# Reading a minibinder's interface with a HEPN domain, edit by edit

The target was a bacterial HEPN domain-containing protein, possibly a single domain of it, and the binder was a helical minibinder of 94 residues.

Target sequence: MFEELKKQIDAIDGLRDQTAVSGGFARWRKQTEETLKSLYGDESAEVREFTSIYYTPLFLSCRMGDEAFDEAYRNGLEEARTLLSAIVEKVKRRS

Starting binder: SEEEIEKFKRNLLKAADIIVNFLLKKVVIKDKEAKEVLKEILRAAARKDLNEMLIDIYKLRKVNKELYDKLVDAIQMMARGNAPPEYVYKELSQ

Co-folded model of the target and the binder:
Amino acid sequence: MFEELKKQIDAIDGLRDQTAVSGGFARWRKQTEETLKSLYGDESAEVREFTSIYYTPLFLSCRMGDEAFDEAYRNGLEEARTLLSAIVEKVKRRS
Amino acid sequence: SEEEIEKFKRNLLKAADIIVNFLLKKVVIKDKEAKEVLKEILRAAARKDLNEMLIDIYKLRKVNKELYDKLVDAIQMMARGNAPPEYVYKELSQ
Repeated sequence: MFEELKKQIDAIDGLRDQTAVSGGFARWRKQTEETLKSLYGDESAEVREFTSIYYTPLFLSCRMGDEAFDEAYRNGLEEARTLLSAIVEKVKRRS
Repeated sequence: SEEEIEKFKRNLLKAADIIVNFLLKKVVIKDKEAKEVLKEILRAAARKDLNEMLIDIYKLRKVNKELYDKLVDAIQMMARGNAPPEYVYKELSQ
């Protein structure tokens, strides 16, 4: 069982009210990446998929309000939840 | 198209590297916190880490909105090919 990865999934709900520039999010993202590297290796598809998740708009504009950034951040968290949950489910089927 | 989006991502990294280097070397930036964030942006661009670079650019928005506005305008214009570099440098020097 990948207990550390499940802890990272469980933490996502508490991050929803933060932002992409918050310390809590930065620590969670780094810890999650390190957990995946430990499990699958630095060059694994799992690490690449996780590090490819965007938490900001790609097409930045001076006219964007906080709402656009908050939406992109929450969408990124949901992509992370989907990815990490799929990884955990794959492990459960193999055990 | 998806090919155009991937090209835009590469151009964004290149534009950020060029423009942030120019700002750090040629423009007086009195806001020390903003200057440190610009260095973070440059390091992410040098690593070709677009995801982190975008987060660092968003951090600049929180620290110094005026500098963020100038940076985003310059990066977007250069990455889209809408202005020659010398024009962008002139705008940034004001």

The site centred on a target loop running from I53 to G65, flanked by A20, V21 and R29 and by D66 and F69. The binder faced it with helices 1, 3 and 4. All structures and binding effects here were computed, and confirming them would take experiments. Each candidate was built on the running best and compared with it.

## 1. Y87E

Binder Y87, in helix 5, had no steady contact with the target. Carrying Y87E, the binder was predicted to bind about as before. Glutamate made no contact either, which probably explained the indifference. The edit was not kept.

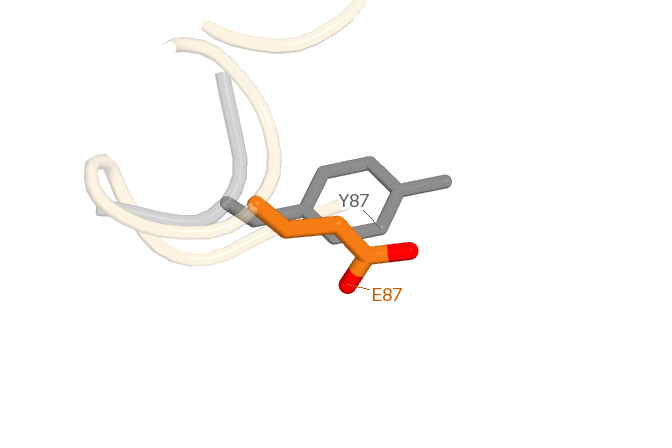
Y87E, with no target residue near enough to draw; close-ups show the old side chain in gray, the new in orange and target residues in blue. Each close-up shows one of several predicted models, with close polar atoms joined by dashes; the discussion ignores those that don't recur across predictions.

## 2. L54V

Binder L54, in helix 3, lay against target Y54, T56, L58 and L60. The prediction placed L54V far below the running best. Valine only grazed target Y54, T56 and L60, suggesting that it was too short to fill this largely hydrophobic patch.

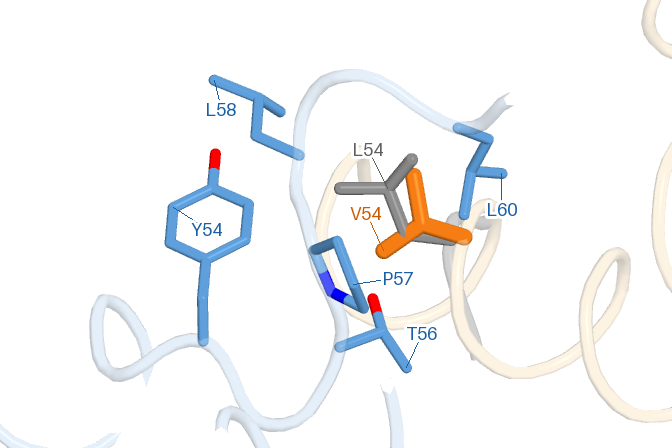
L54V beside target Y54, T56, L58 and L60.

## 3. K62N

Binder K62, in helix 3, brushed target V21 and D66. For K62N, predicted binding held, and the edit was set aside. Asparagine still grazed target V21, and lysine's faint contacts had apparently contributed little.

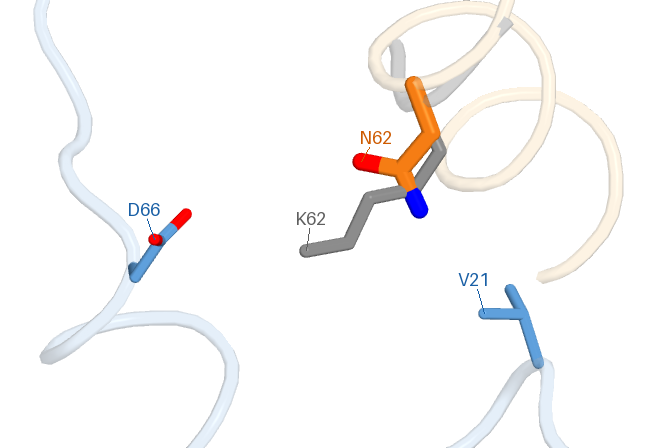
K62N beside target V21 and D66.

## 4. L50K+L54M+I55M

In binder helix 3, L50 touched target Y54, L54 filled its hydrophobic patch, and I55 met target A20. With these edits, the complex was expected to form far less readily. K50 scarcely reached target Y54, M54 shifted to target F59 and L60, and M55 to target R29 and Y55. Binder K9 also lost target Y54 and L58. Loosened packing around target Y54 was a plausible cause, though no single edit could be blamed.

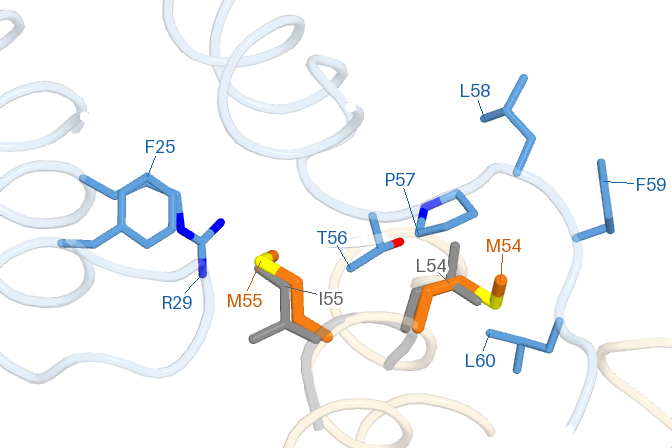
L54M and I55M beside target F25, R29 and T56 through L60.

## 5. Y58H

Binder Y58, in helix 3, rested on target A20, V21 and F69. Bearing Y58H, the binder was modelled to bind much as before, so tyrosine stayed. Histidine lost target A20 but retained V21 and F69, hinting that a smaller aromatic ring could do the job.

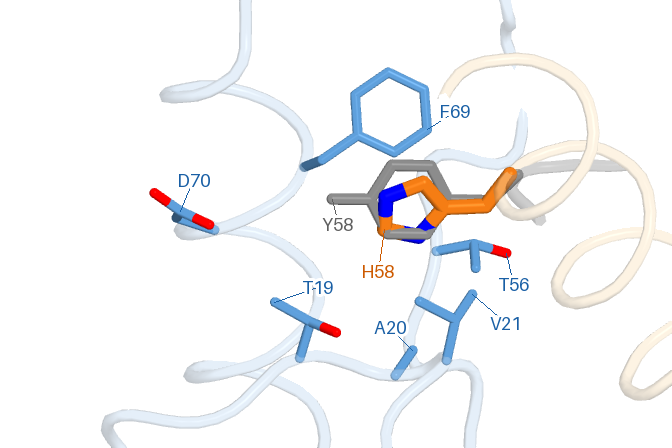
Y58H beside target A20, V21 and F69.

## 6. E52D+Y58K+Y87E

Binder E52 formed a salt bridge with target R29, binder Y58 covered target A20, V21 and F69, and binder Y87 made no steady contact. The prediction put this combination far below the running best. D52 kept the bridge, while K58 reached target V21 and F69 but not A20. Since Y87E alone had been neutral, suspicion fell on the other two edits.

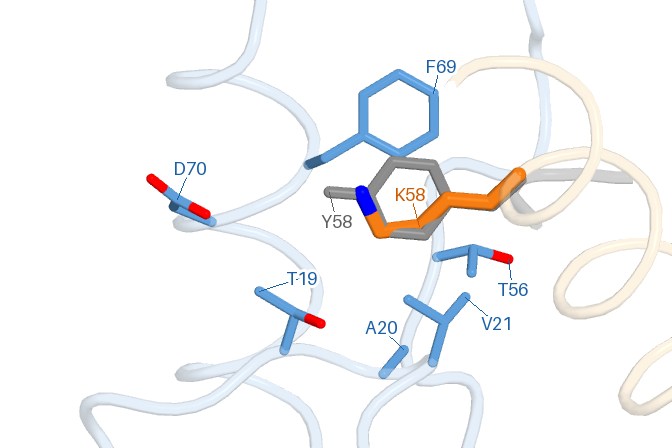
Y58K beside target A20, V21 and F69.

## 7. D69N

Binder D69, in helix 4, leaned on target C62. Computed binding held with D69N, which was not adopted. Asparagine made the same contact, so the negative charge seemed unnecessary.

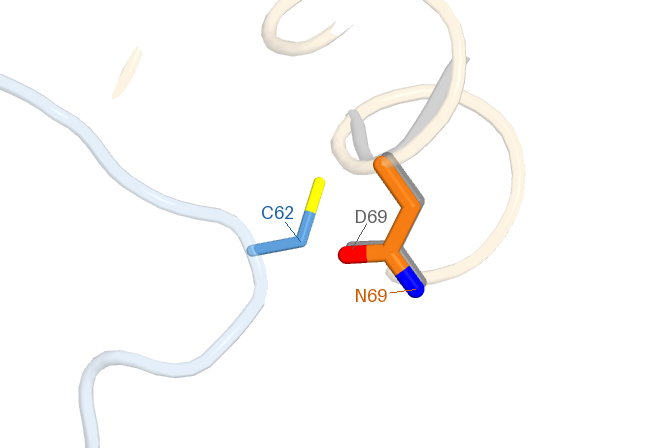
D69N beside target C62.

## 8. Y68W

Binder Y68, in helix 4, only skimmed target L60, S61, C62 and F69. With Y68W, the complex was expected to form more readily, and this became the running best. Tryptophan settled against target S61, C62 and F69, its larger ring probably closing a gap. The gain came despite binder L54 losing target T56 and L60, and binder I57 losing target L60.

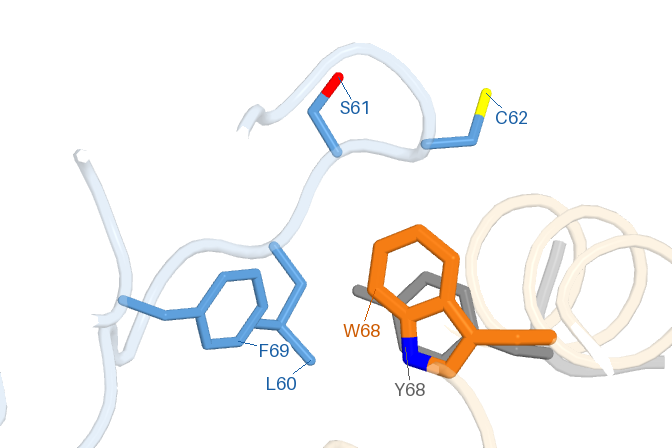
Y68W beside target L60, S61, C62 and F69.

## 9. Y58K

Binder Y58 now touched target A20, V21, T56 and F69. Given Y58K alone, the binder was predicted to bind far less readily. Lysine retained only target V21 and F69, and binder K9 lost a hydrogen bond to target Y54. Histidine had been tolerated with the same two partners, so a flat ring probably suited this surface better than a flexible, charged chain. This edit could also have accounted for candidate 6.

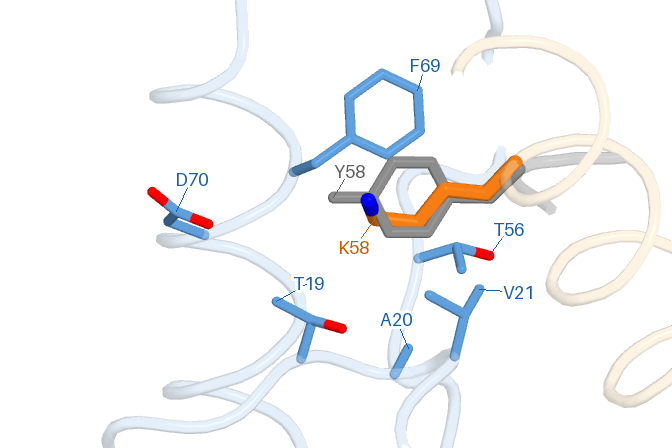
Y58K beside target A20, V21, T56 and F69.

## 10. D69P

Binder D69 still lay against target C62. The calculation placed D69P level with the running best, which stood. Proline hardly touched target C62 and binder W68 lost target S61, while binder K62 gained a salt bridge with target D66. Such small shifts may have cancelled out.

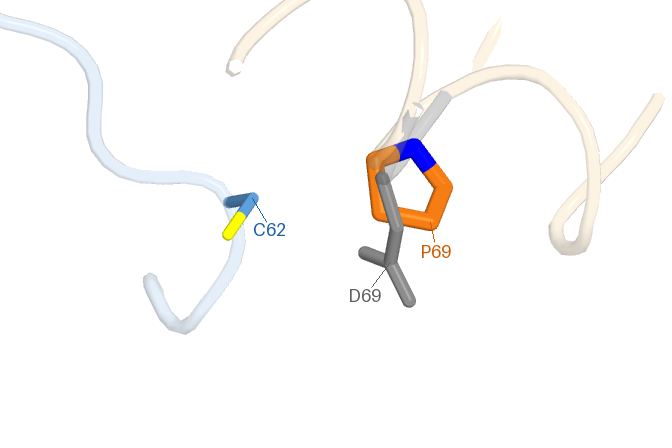
D69P beside target C62.

## 11. L54E

In the running best, binder L54 packed against target Y54. For L54E, predicted binding worsened sharply. Glutamate left target Y54 and hydrogen-bonded to target T56, while binder F8 lost target L58 and binder Q76 lost target L60. One hydrogen bond probably could not repay the cost of placing a charge among hydrophobic side chains.

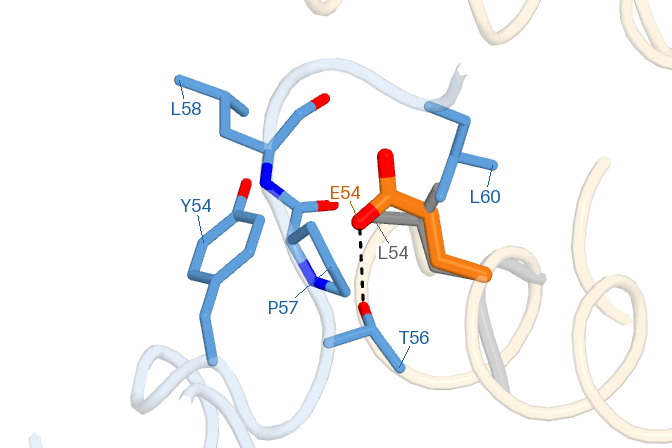
L54E beside target Y54, T56, L58 and L60.

## 12. M77K

Binder M77, in helix 4, had no lasting target contact. With M77K, the complex was expected to form about as readily, and the edit was dropped. Lysine also stayed clear of the target, the likely reason for the tie.

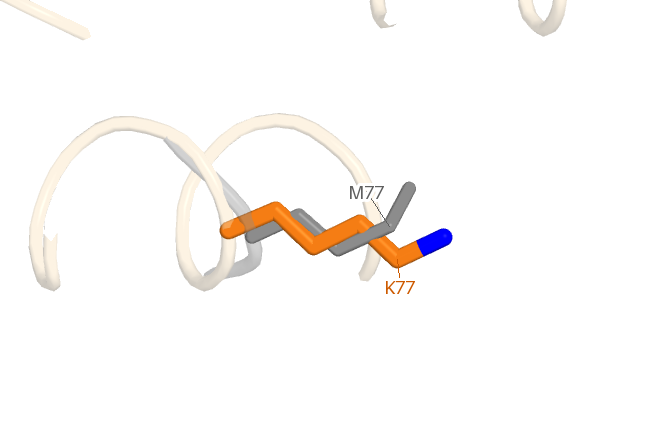
M77K, with no target residue near enough to draw.

## 13. L54I

This edit replaced binder L54, still against target Y54, with its isomer. Carrying L54I, the binder was predicted to bind less readily. Isoleucine touched target Y54, T56 and L60, so lost packing did not explain the result, although binder K9 lost its hydrogen bond to target Y54. Like valine, isoleucine branches next to the backbone and may have fitted this helical position less well.

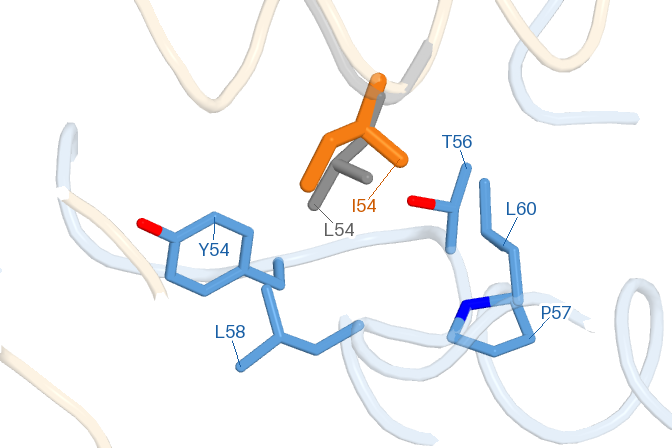
L54I beside target Y54, T56, L58 and L60.

## 14. N51P

Binder N51, early in helix 3, hydrogen-bonded to the backbone of target T51 and I53 and touched target Y54. The prediction placed N51P above the running best, which it replaced. Proline gave up those bonds but nestled against target S52, I53 and Y54, and binder I55 gained target Y55. Proline often suits a helix's first turn, and its rigidity and close fit may have outweighed the lost bonds.

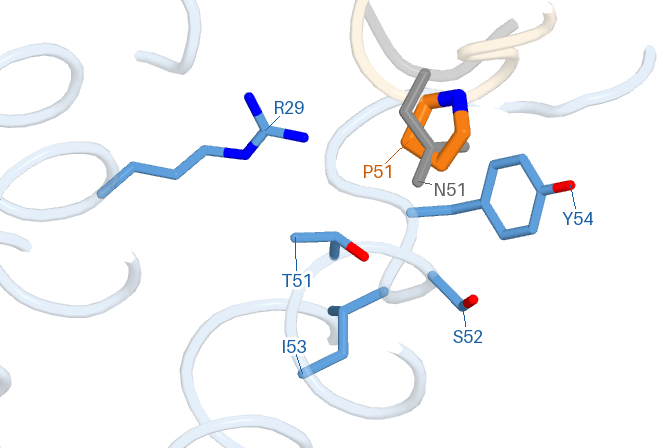
N51P beside target T51, S52, I53 and Y54.

## 15. F8W

Binder F8, in helix 1, contacted target L58 and F59. Modelled binding held with F8W, so phenylalanine remained. Tryptophan kept target F59 and traded packing on target L58 for a hydrogen bond to its backbone, apparently an even exchange.

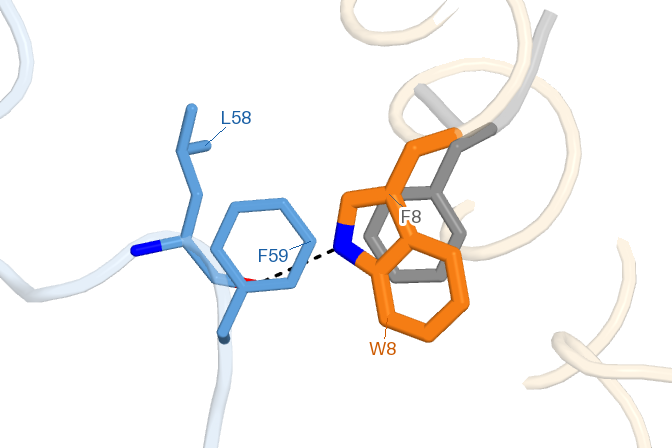
F8W beside target L58 and F59.

## 16. Y58S+R61L+D69K

Binder Y58 covered target A20, V21, T56 and F69, and binder D69 touched target C62. Binder R61 hydrogen-bonded to the backbone of target M64, formed a salt bridge with target D66 and lay on target F69. With these edits, the complex was expected to form less readily. S58 made only glancing contacts, L61 made no steady ones, and K69 kept target C62. Losing the ring and arginine's interactions was the likely cost, though the edits could not be separated.

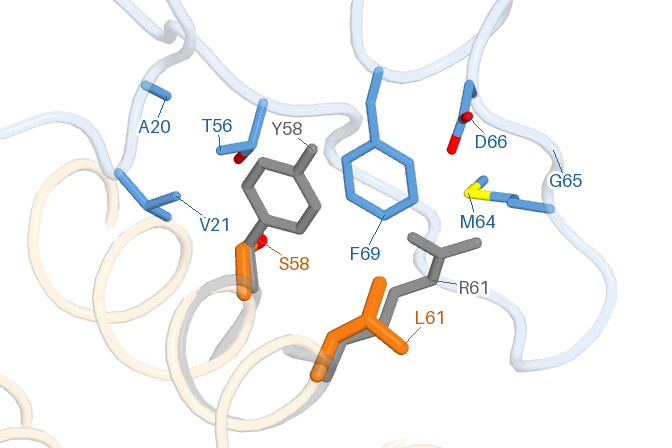
Y58S and R61L beside target A20, V21, T56, M64, D66 and F69.

## 17. I55W+R61V+Q76Y

Binder I55 met target A20 and Y55, binder R61 held target M64, D66 and F69, and binder Q76 touched target L60. So edited, the binder was predicted to bind far less readily. It could not be placed reliably on the target, leaving no contacts to interpret. Crowding by the new rings and loss of the arginine were both possible causes.

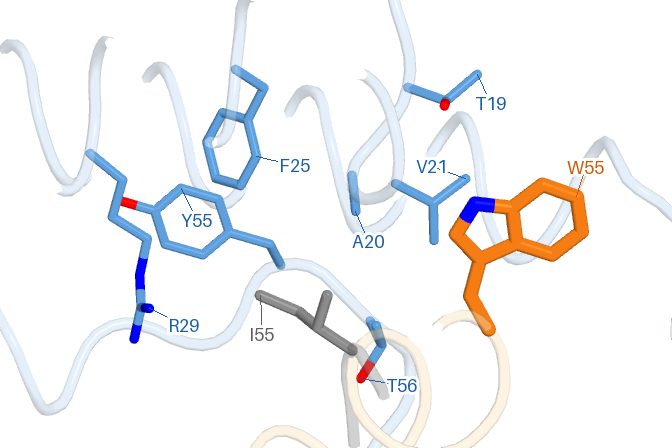
I55W, laid onto the earlier design's pose, beside target A20, V21, F25, R29 and Y55.

## 18. D69K+D73W+Q76M

In binder helix 4, D69 touched target C62, D73 grazed it, and Q76 lay on target L60. The prediction ranked this candidate higher, making it the running best. K69 kept target C62, W73 made no steady contact, and M76 reached both target F59 and L60. Methionine's hydrophobic chain offered a plausible explanation, but no edit was tested alone, and removing two negative charges might also have mattered.

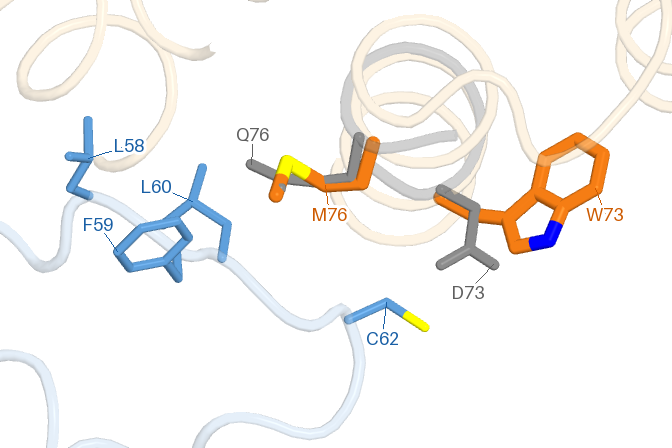
Q76M and D73W beside target L58, F59, L60 and C62.

## 19. I5W+K9Q+P51F

Binder I5 brushed target L58, binder K9 lay along target Y54 and L58, and binder P51 touched target S52 and Y54. For this combination, predicted binding worsened greatly. W5 reached target L58 and F59, F51 reached target R29, Y54 and Y55, and Q9 had no steady contact. Binder E52 lost its bridge to target R29, and binder F8 and L54 both lost target L58. The bulky rings may have displaced established contacts, but the individual effects were unresolved.

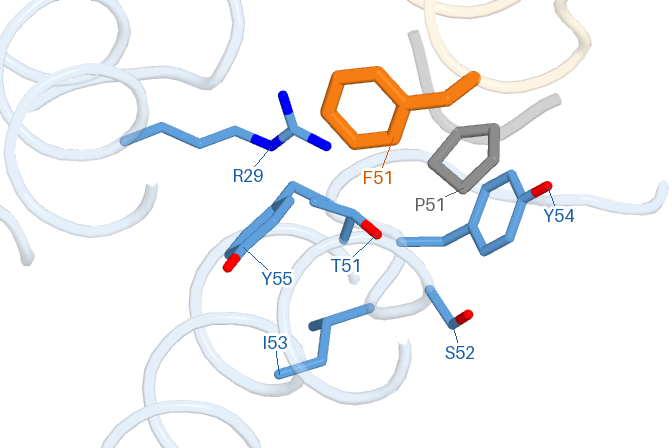
P51F beside target R29, S52, Y54 and Y55.

## The resulting design

The overall best was candidate 18, carrying N51P+Y68W+D69K+D73W+Q76M. It was predicted to bind far better than the starting binder, with a confidently modelled interface.

Final binder: SEEEIEKFKRNLLKAADIIVNFLLKKVVIKDKEAKEVLKEILRAAARKDLPEMLIDIYKLRKVNKELWKKLVWAIMMMARGNAPPEYVYKELSQ

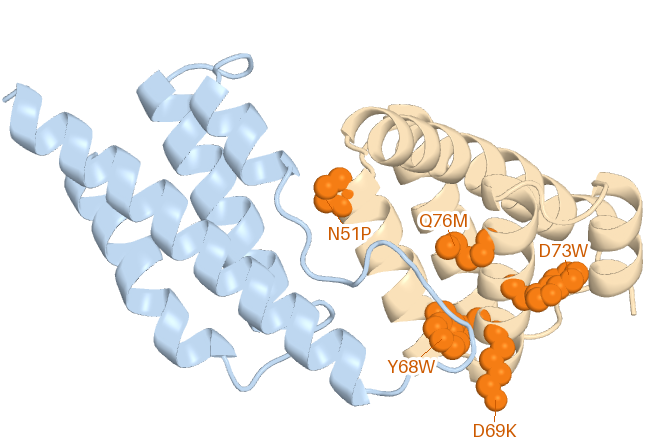
The final complex, with the target pale blue, the binder pale orange and side chains that differ from the start as orange spheres.

## What this target wants

The predictions favored close hydrophobic packing along the target's loop. At binder position 54, leucine against target Y54, L58 and L60 outperformed every alternative tried. They also favored an aromatic ring at binder 58 over target V21 and F69, tryptophan at binder 68 beside target C62 and F69, and proline at binder 51 against target S52 and Y54. Either phenylalanine or tryptophan served at binder 8, and methionine at binder 76 belonged to a favored combination.

Binder K9, L50, I55 and V72 completed the packing, while binder E52 and R61 formed salt bridges with target R29 and D66. None was tested singly, so keeping them was the cautious choice. Binder positions 62, 69, 77 and 87 tolerated the substitutions tried.

The predictions argued against valine, isoleucine or glutamate at binder 54 and lysine at binder 58. Less certainly, they disfavored removing binder R61 or adding bulky rings at binder 51 or 55.